Reshaping a nanobody against a PqqD family protein

The starting design is a 113-residue nanobody (VHH) that rests its three CDR loops and part of its framework against a PqqD family protein from Bacteroidota. Every structure and outcome here is a computed prediction, with no affinity measured.

Target: MNLKWQINPEVLSSKIDEEAILMSFEAESYFGLDPVGSRIWELLSKTPVTADELVVHLMEEYEVNEATCREDVQRFIDDMLAKKLIQQVPVSA

Starting design: QVQLVESGGGLVQPGRSLRLSCAASGYISSTDDMAWYRQAPGKQRELVASITYGGIKYYADSVKGRFTISRDNGKNTVYLQMNSLKPEDTAVYYCNVGYDQYWGQGTQVTVSS

Predicted starting complex, target first:
């Protein structure tokens, strides 16, 4: 099953150069993203995407093999989901 | 708590190379990127390169092709190989872990004839 992910619409974000700062009002906290994470966030902000789609985009922009890229994408998704910064897109009925 | 120790800075002539190292003491999460920043006198600190736990690398345009970032997750150490150094690379170089979470003391790199 190819799960689609999207940003949590209640999270505010601000891009600073190649980095990003995310603000969660619920947690009264901010989270910083380095350039790779900031790029993934940007992609998620445009439209819901699967992990496979993220891997394709990142491999077009960075020198990385598929296995390495997929592991980092999955780590990012897991971390962002745990922080409630992204959410799974509901499956269509 | 993580402590970061940079080393490898120095004075070199243009066109030469230096290799910076930064060893982290303590636990680093597999979701923490490691990065090198630099700050020249009178300028704002800028990101030079970053690397994810798995090895996805980012480089600023000004250093792309000349600098290489790498990390050894077994030693919690990040490296910056700086080739073809130019006078404009002169700065204090700082190691960073976890986006603004932990910073090293900095190591001076001076490129001058």
């Amino acid at each position: 099953m190819n799960l689609k992910w999207q940003i949590n619409p209640e999270v505010l974000s601000s891009k600073i150069d190649e980095e990003a700062i995310l603000m969660s009002f619920e947690a009264e906290s901010y989270f910083g993203l380095d350039p790779v994470g900031s790029r993934i966030w940007e992609l998620l902000s445009k439209t819901p995407v699967t992990a496979d789609e993220l891997v394709v985009h990142l491999m077009e922009e960075y020198e990385v093999n598929e296995a390495t890229c997929r592991e980092d994408v999955q780590r990012f998704i897991d971390d962002m989901l745990a922080k409630k910064l992204i959410q799974q897109v509901p499956v269509s009925a | 708590q993580v402590q970061l120790v940079e080393s490898g800075g120095g004075l070199v002539q243009p066109g030469r190379s230096l290799r910076l190292s930064c060893a982290a003491s303590g636990y680093i999460s597999s979701t923490d990127d490691m990065a090198w920043y630099r700050q020249a006198p009178g300028k704002q600190r800028e990101l030079v390169a970053s690397i994810t736990y798995g090895g996805i690398k980012y480089y600023a345009d000004s250093v792309k092709g000349r600098f290489t970032i790498s990390r050894d997750n077994g030693k919690n150490t990040v490296y910056l190989q700086m080739n073809s150094l130019k006078p404009e690379d002169t700065a204090v170089y700082y190691c960073n872990v976890g986006y603004d979470q932990y910073w090293g003391q900095g190591t001076q790199v001076t490129v001058s004839s």

Numbering runs sequentially along each chain and follows no antibody scheme. In CDR1, the binder's T31 lies against the target's helical R75 and D79, and its D33 sits beside the target's D34, a like charge. In CDR2, T52 and the backbone of G54 hydrogen bond to the target's D72, Y53 leans on R75, I56 nestles among V36, Y62, V64, C69 and D72, and Y58 covers E18 and P35. From the framework, Y37 hydrogen bonds to the target's E19, and L47 meets E19 and P35. CDR3 contributes Y99. Substitutions are always in the binder, and each mutant is made from and compared with the best design so far, called the parent.

The first mutant is Y99I, and its predicted binding deteriorates sharply. In the parent, this CDR3 tyrosine spreads across the target's E19, I21, G32, L33 and D34. With isoleucine, no reliable complex emerges. A short, branched side chain probably cannot cover the surface that a flat ring does.

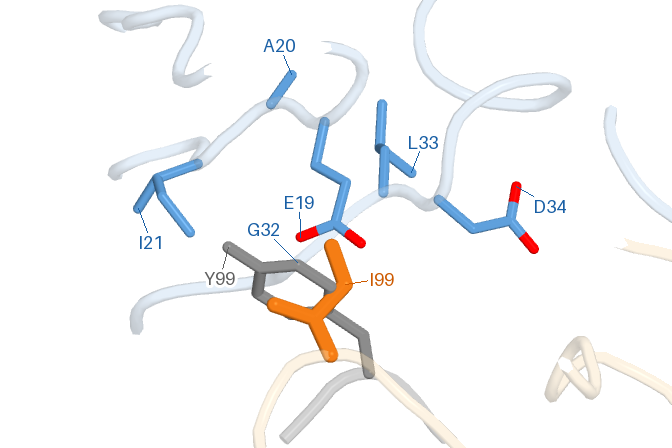
Y99I near the target's E19, I21 and G32 to D34, with the old side chain gray, the new one orange and target residues blue. Each close-up shows one of several predicted models, with close polar atoms joined by dashes; the text follows the consensus of the predictions, so the two can differ.

Modelled binding under Y58M is severely impaired. The CDR2 tyrosine lies over the target's E18 and P35, whereas the methionine mutant has no dependable placement. Aromatic rings stack well on proline, and a flexible chain may be a poor replacement.

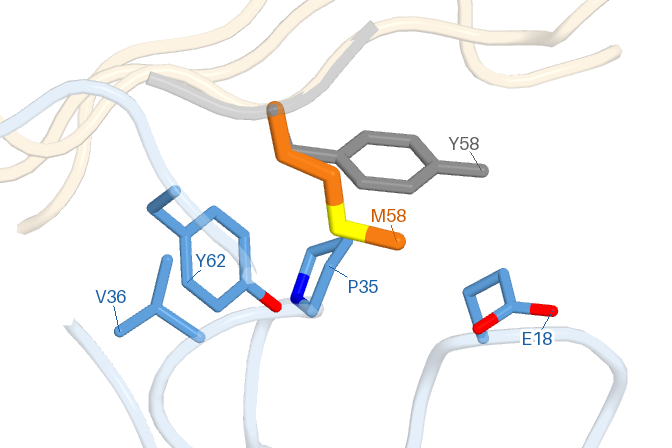
Y58M laid onto the parent's pose, with the target's E18, P35, V36 and Y62.

K57L is predicted to make the binder far inferior to the parent. The lysine, in CDR2, only grazes the target's Y62, yet with leucine the binding mode becomes uncertain. So slight a contact does not explain the loss.

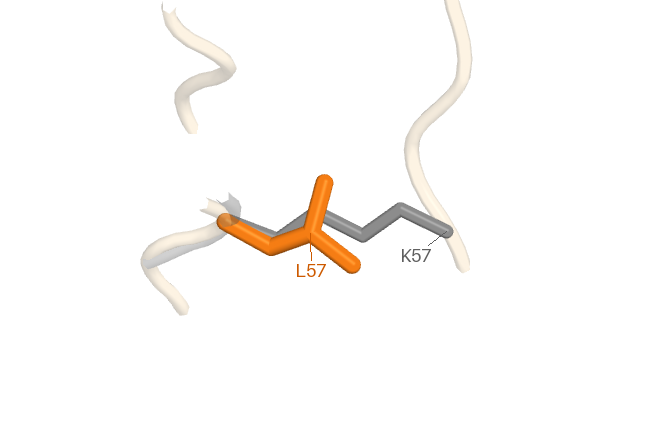
K57L laid onto the parent's pose, with no target residue near enough to draw.

G55A greatly hinders computed binding. This CDR2 glycine just brushes the target's T68 and D72, and the alanine mutant cannot be placed with confidence. The contacts offer no clear cause, though the loop's shape may be sensitive here.

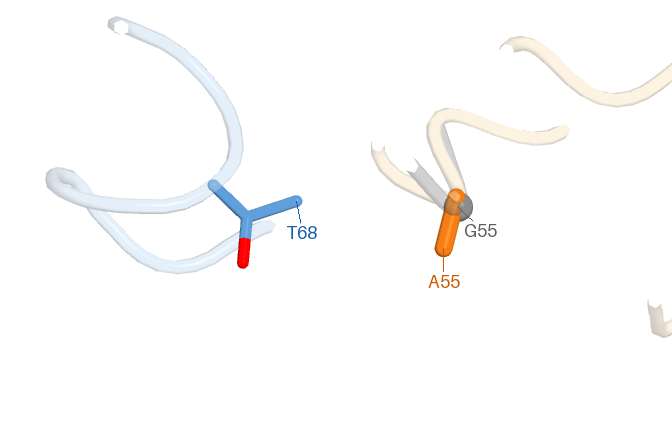
G55A beside the target's T68.

With G55T+Y58R, predicted binding falls steeply. Threonine adds a branched side chain near the target's T68 and D72, and arginine replaces the ring over E18 and P35. No convincing complex forms, and the blame cannot be divided, since both positions have already proved sensitive.

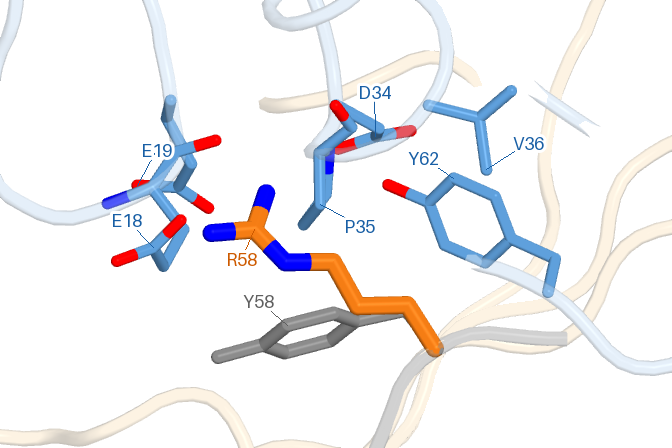
Y58R laid onto the parent's pose, with the target's E18, E19, D34 to V36 and Y62.

Under D33F, modelled binding is improved. The CDR1 aspartate faced the target's D34, whereas phenylalanine lies along G32, L33 and D34. The gain plausibly comes from removing a repulsion and covering the strand with a ring. The binder's Y99 also trades the target's E19 and I21 for F31 and D79 and forms a backbone-to-backbone hydrogen bond with G32, while the binder's I56 lets go of C69. This mutant becomes the parent.

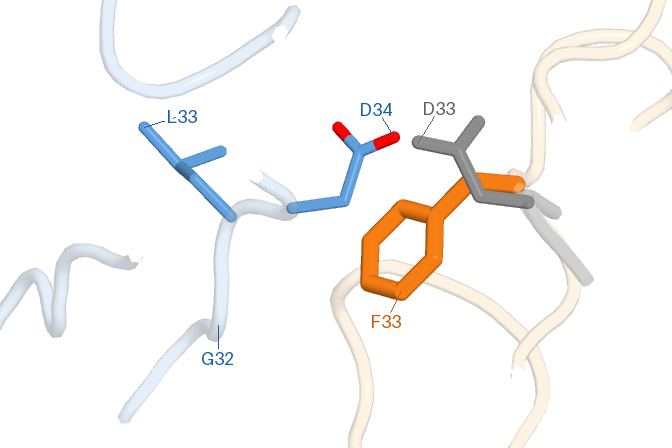
D33F with the target's G32, L33 and D34.

T52S leaves the binder inferior to the parent in predicted binding. Serine keeps this CDR2 position's hydrogen bond to the target's D72 but loses the contact with V36, suggesting that threonine's methyl group matters along with its hydroxyl. The binder's I56 also leaves the target's Y62, and Y99 leaves D79 and K83.

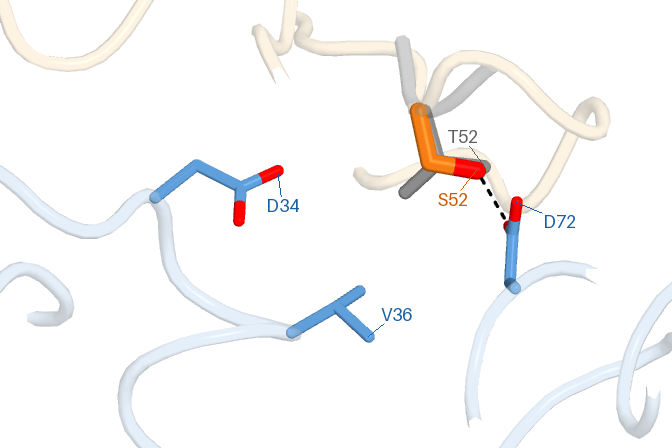
T52S with the target's D34, V36 and D72.

I56R is expected to hinder binding severely. Isoleucine fills a largely nonpolar patch made by the target's V36, Y62 and V64, beside D72. Arginine keeps V36 and D72 but abandons the others and forms a salt bridge with D34, and the pose shifts. The binder's Y58 gains a hydrogen bond to E18, but T52 loses V36 and D72, and T31 loses R75. The new polar contacts apparently cannot repay the disrupted fit.

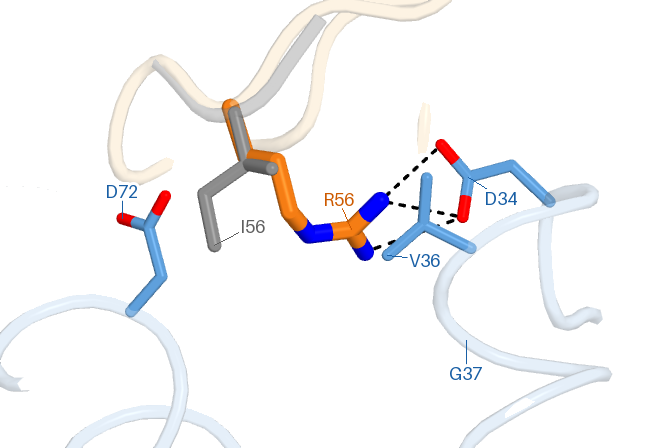
I56R with the old binder laid onto the new pose, showing the target's D34, V36, G37 and D72.

With D32E, predicted binding persists essentially unchanged. Either acid leaves this CDR1 position near the target's negative D79, so the likely repulsion remains. The binder's Y99 loses contact with the target's K83, and its D100 loses a salt bridge to that lysine, at little apparent cost. The parent is kept.

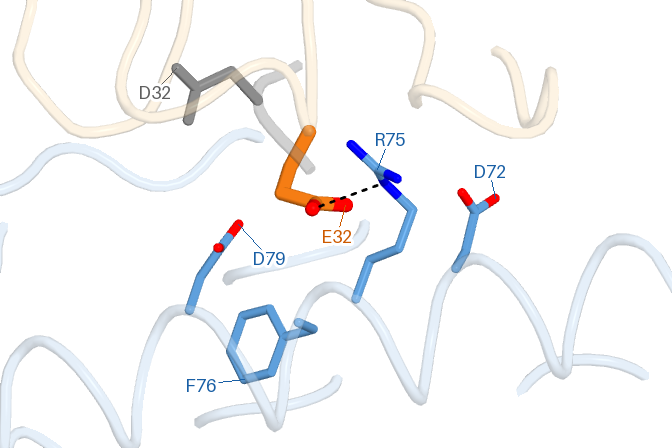
D32E with the target's D72, R75, F76 and D79.

Computed binding under T52N+Y58M is badly impaired. The mutant replaces both the threonine that meets the target's V36 and D72 and the ring over E18 and P35, and it finds no trustworthy pose. Y58M was damaging alone in the starting design, so little can be concluded about asparagine.

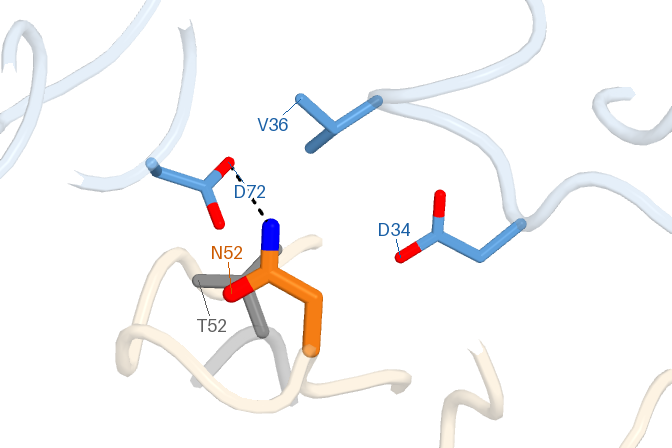
T52N with the target's D34, V36 and D72.

F33D+G54S is predicted to make the binder much weaker than the parent. It restores the acid beside the target's D34 and adds a side chain to the CDR2 glycine whose backbone bonds to D72. The complex is no longer well defined. Renewed repulsion may contribute, but the serine's effect cannot be separated from it.

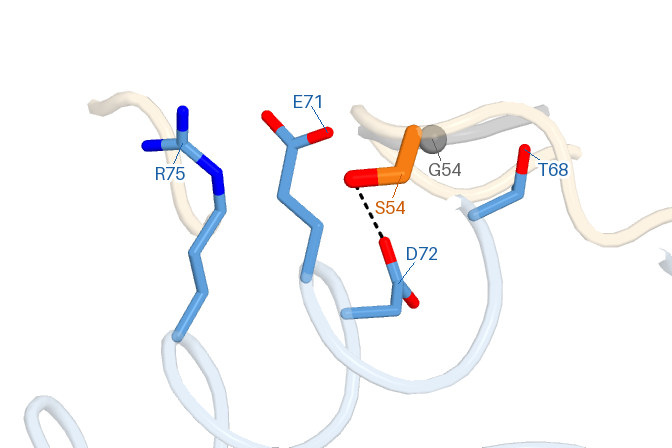
G54S with the target's T68, E71, D72 and R75.

S50P strongly hinders modelled binding. The serine, at the start of CDR2, rests against the target's D34, and the proline mutant has no reliable pose. Proline lacks both a hydroxyl and a backbone amide hydrogen, so it could disturb this contact or the binder's own strand.

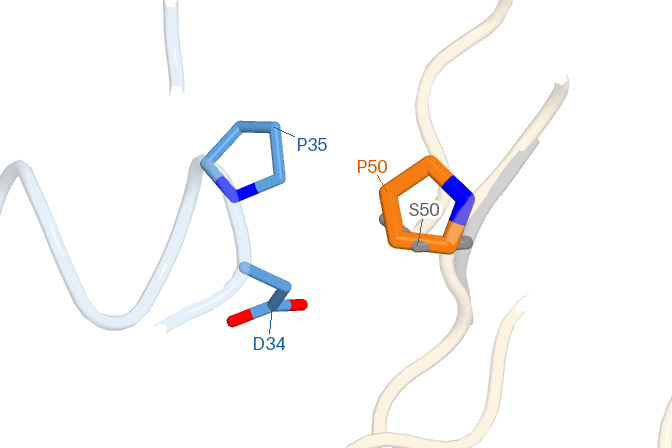
S50P laid onto the parent's pose, with the target's D34 and P35.

With S50D, predicted binding deteriorates drastically, again without a credible complex. Aspartate would put a negative charge against the target's D34. Together, the two mutants suggest that this spot suits a small, neutral, polar residue.

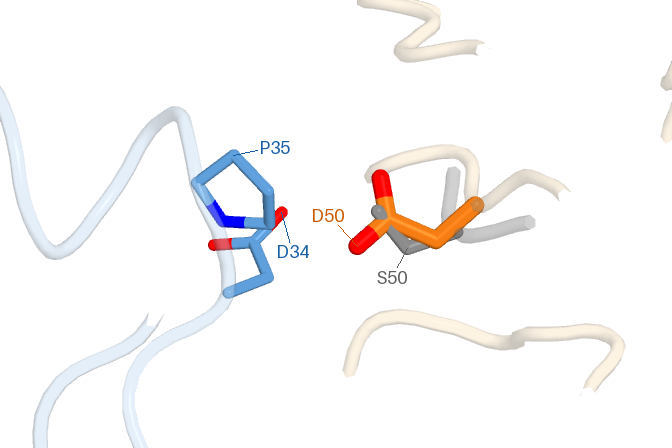
S50D with the target's D34 and P35.

Under T31I+D32Y, computed binding is improved. The binder's T31 lay against the target's R75 and D79, but isoleucine makes no lasting contact. Tyrosine at position 32 removes the like charge near D79 and settles against the target's D72 and F76, while the binder's I56 loses its contact with D72. The new ring is a plausible source of the gain, although neither substitution is tested alone. Both pass into the new parent.

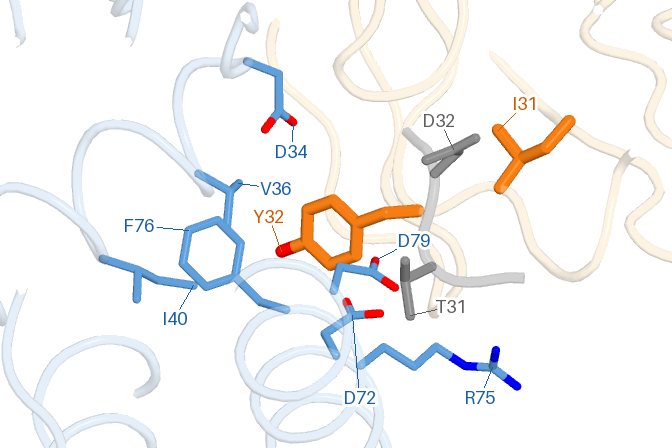
T31I+D32Y with the target's D34, V36, I40, D72, R75, F76 and D79.

F33D, made alone, leaves the binder far inferior to the parent in predicted binding. The ring along the target's G32, L33 and D34 gives way to an acid, and the pose becomes unreliable. This mirrors the earlier gain from D33F and supports the same reading: the site favors a nonpolar ring over a like charge.

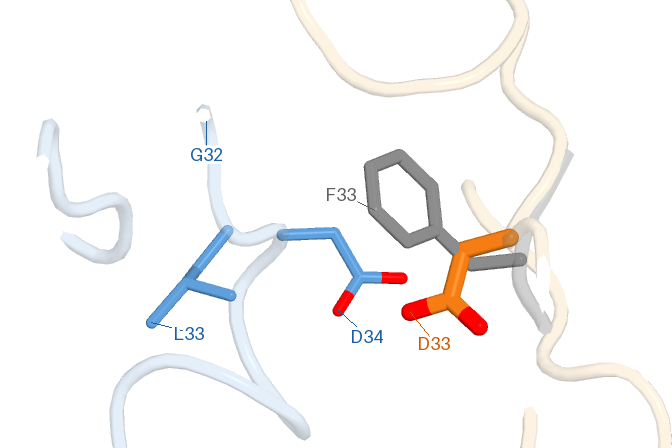
F33D with the target's G32, L33 and D34.

G55P helps modelled binding. Glycine skimmed the target's D72, and proline only lightly meets V64 and T68. The larger changes lie elsewhere, as the binder's Y32 and the backbone of Y53 gain hydrogen bonds to the target's D72, and S50 gains one to D34. Proline may hold CDR2 in a productive shape that alanine did not provide, though alanine was tested in a different parent. G55P is carried forward.

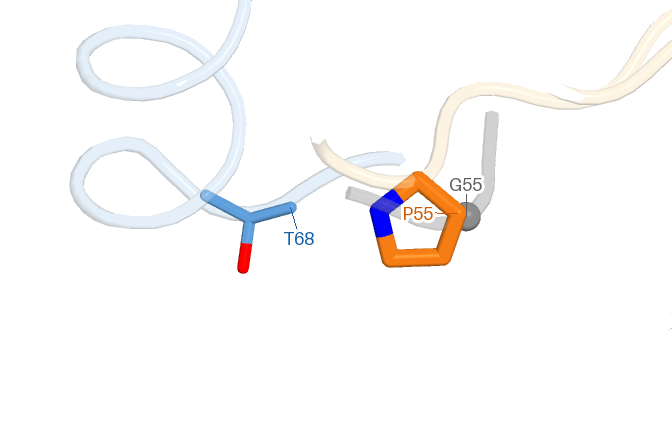
G55P beside the target's T68.

With F33Y+Y53M, predicted binding drops sharply. Tyrosine at position 33 keeps phenylalanine's contacts and adds a hydrogen bond to the backbone of the target's G32. Methionine at position 53 keeps R75 but loses E71 and the backbone bond to D72. The binder's S30 and Y32 also lose hydrogen bonds to R75 and D72, respectively, and Y99 leaves F76. These losses cluster on the target's helix, which suggests Y53M, but neither substitution is isolated.

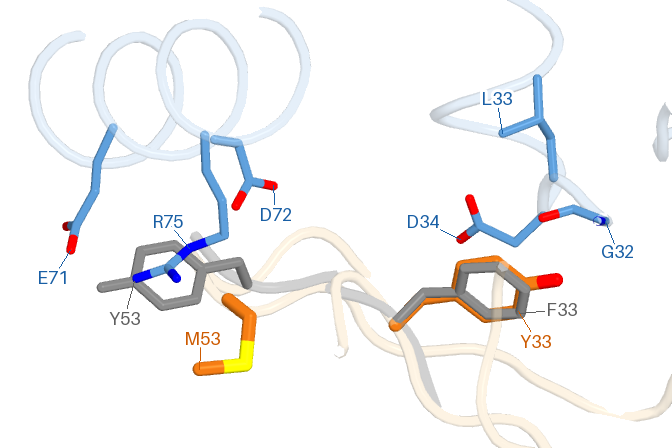
F33Y+Y53M with the target's G32 to D34, E71, D72 and R75.

Modelled binding under F33K is greatly impaired. Lysine touches the target's D34 without forming a salt bridge and gives up G32 and L33. The binder's Q101 gains contact with the target's Y30, but hydrogen bonds from Y32 to D72, S50 to D34 and Y99 to D79 disappear. An opposite charge seems no substitute for the ring's coverage.

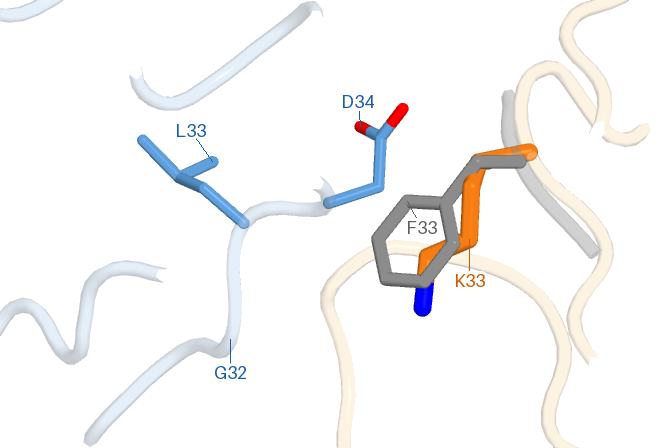
F33K with the target's G32, L33 and D34.

The best design overall carries T31I+D32Y+D33F+G55P. It is predicted to bind far better than the starting design, with a confidently modelled interface.

Final design: QVQLVESGGGLVQPGRSLRLSCAASGYISSIYFMAWYRQAPGKQRELVASITYGPIKYYADSVKGRFTISRDNGKNTVYLQMNSLKPEDTAVYYCNVGYDQYWGQGTQVTVSS

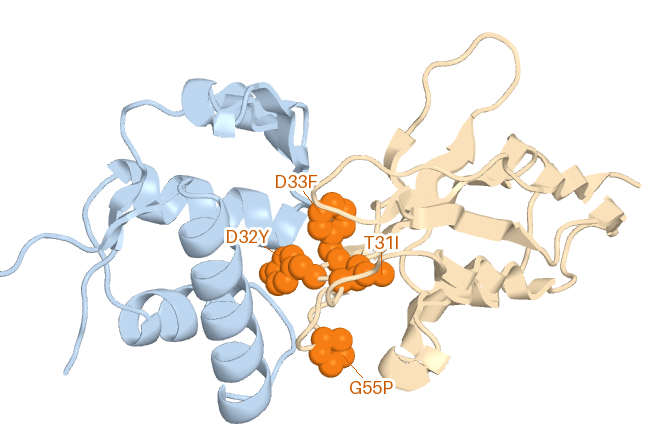
The final complex, with the target pale blue, the binder pale orange and side chains that differ from the start as orange spheres.

Against this target, the predictions favor aromatic side chains at several binder positions. F33 covers the target's G32 to D34, Y32 meets D72 and F76, Y53 lies along E71 and R75, and Y58 covers E18 and P35. Y99 spans the target's F31 and L33 and the helical F76, D79, M80 and K83, with hydrogen bonds to G32 and D79. Beside these rings, the nonpolar I56 suits the patch of V36, Y62 and V64, and proline suits position 55.

The target's acids appear best met by neutral hydrogen-bond donors: Y32, T52 and the backbones of Y53 and G54 for D72, S50 for D34, and Y37 for E19. Threonine at position 52 has the added merit of reaching V36. The predictions disfavor acids at binder positions 33 and 50, positive charges at 33 and 56, proline at 50, alanine at 55, leucine at 57, and aliphatic replacements for Y58 or Y99.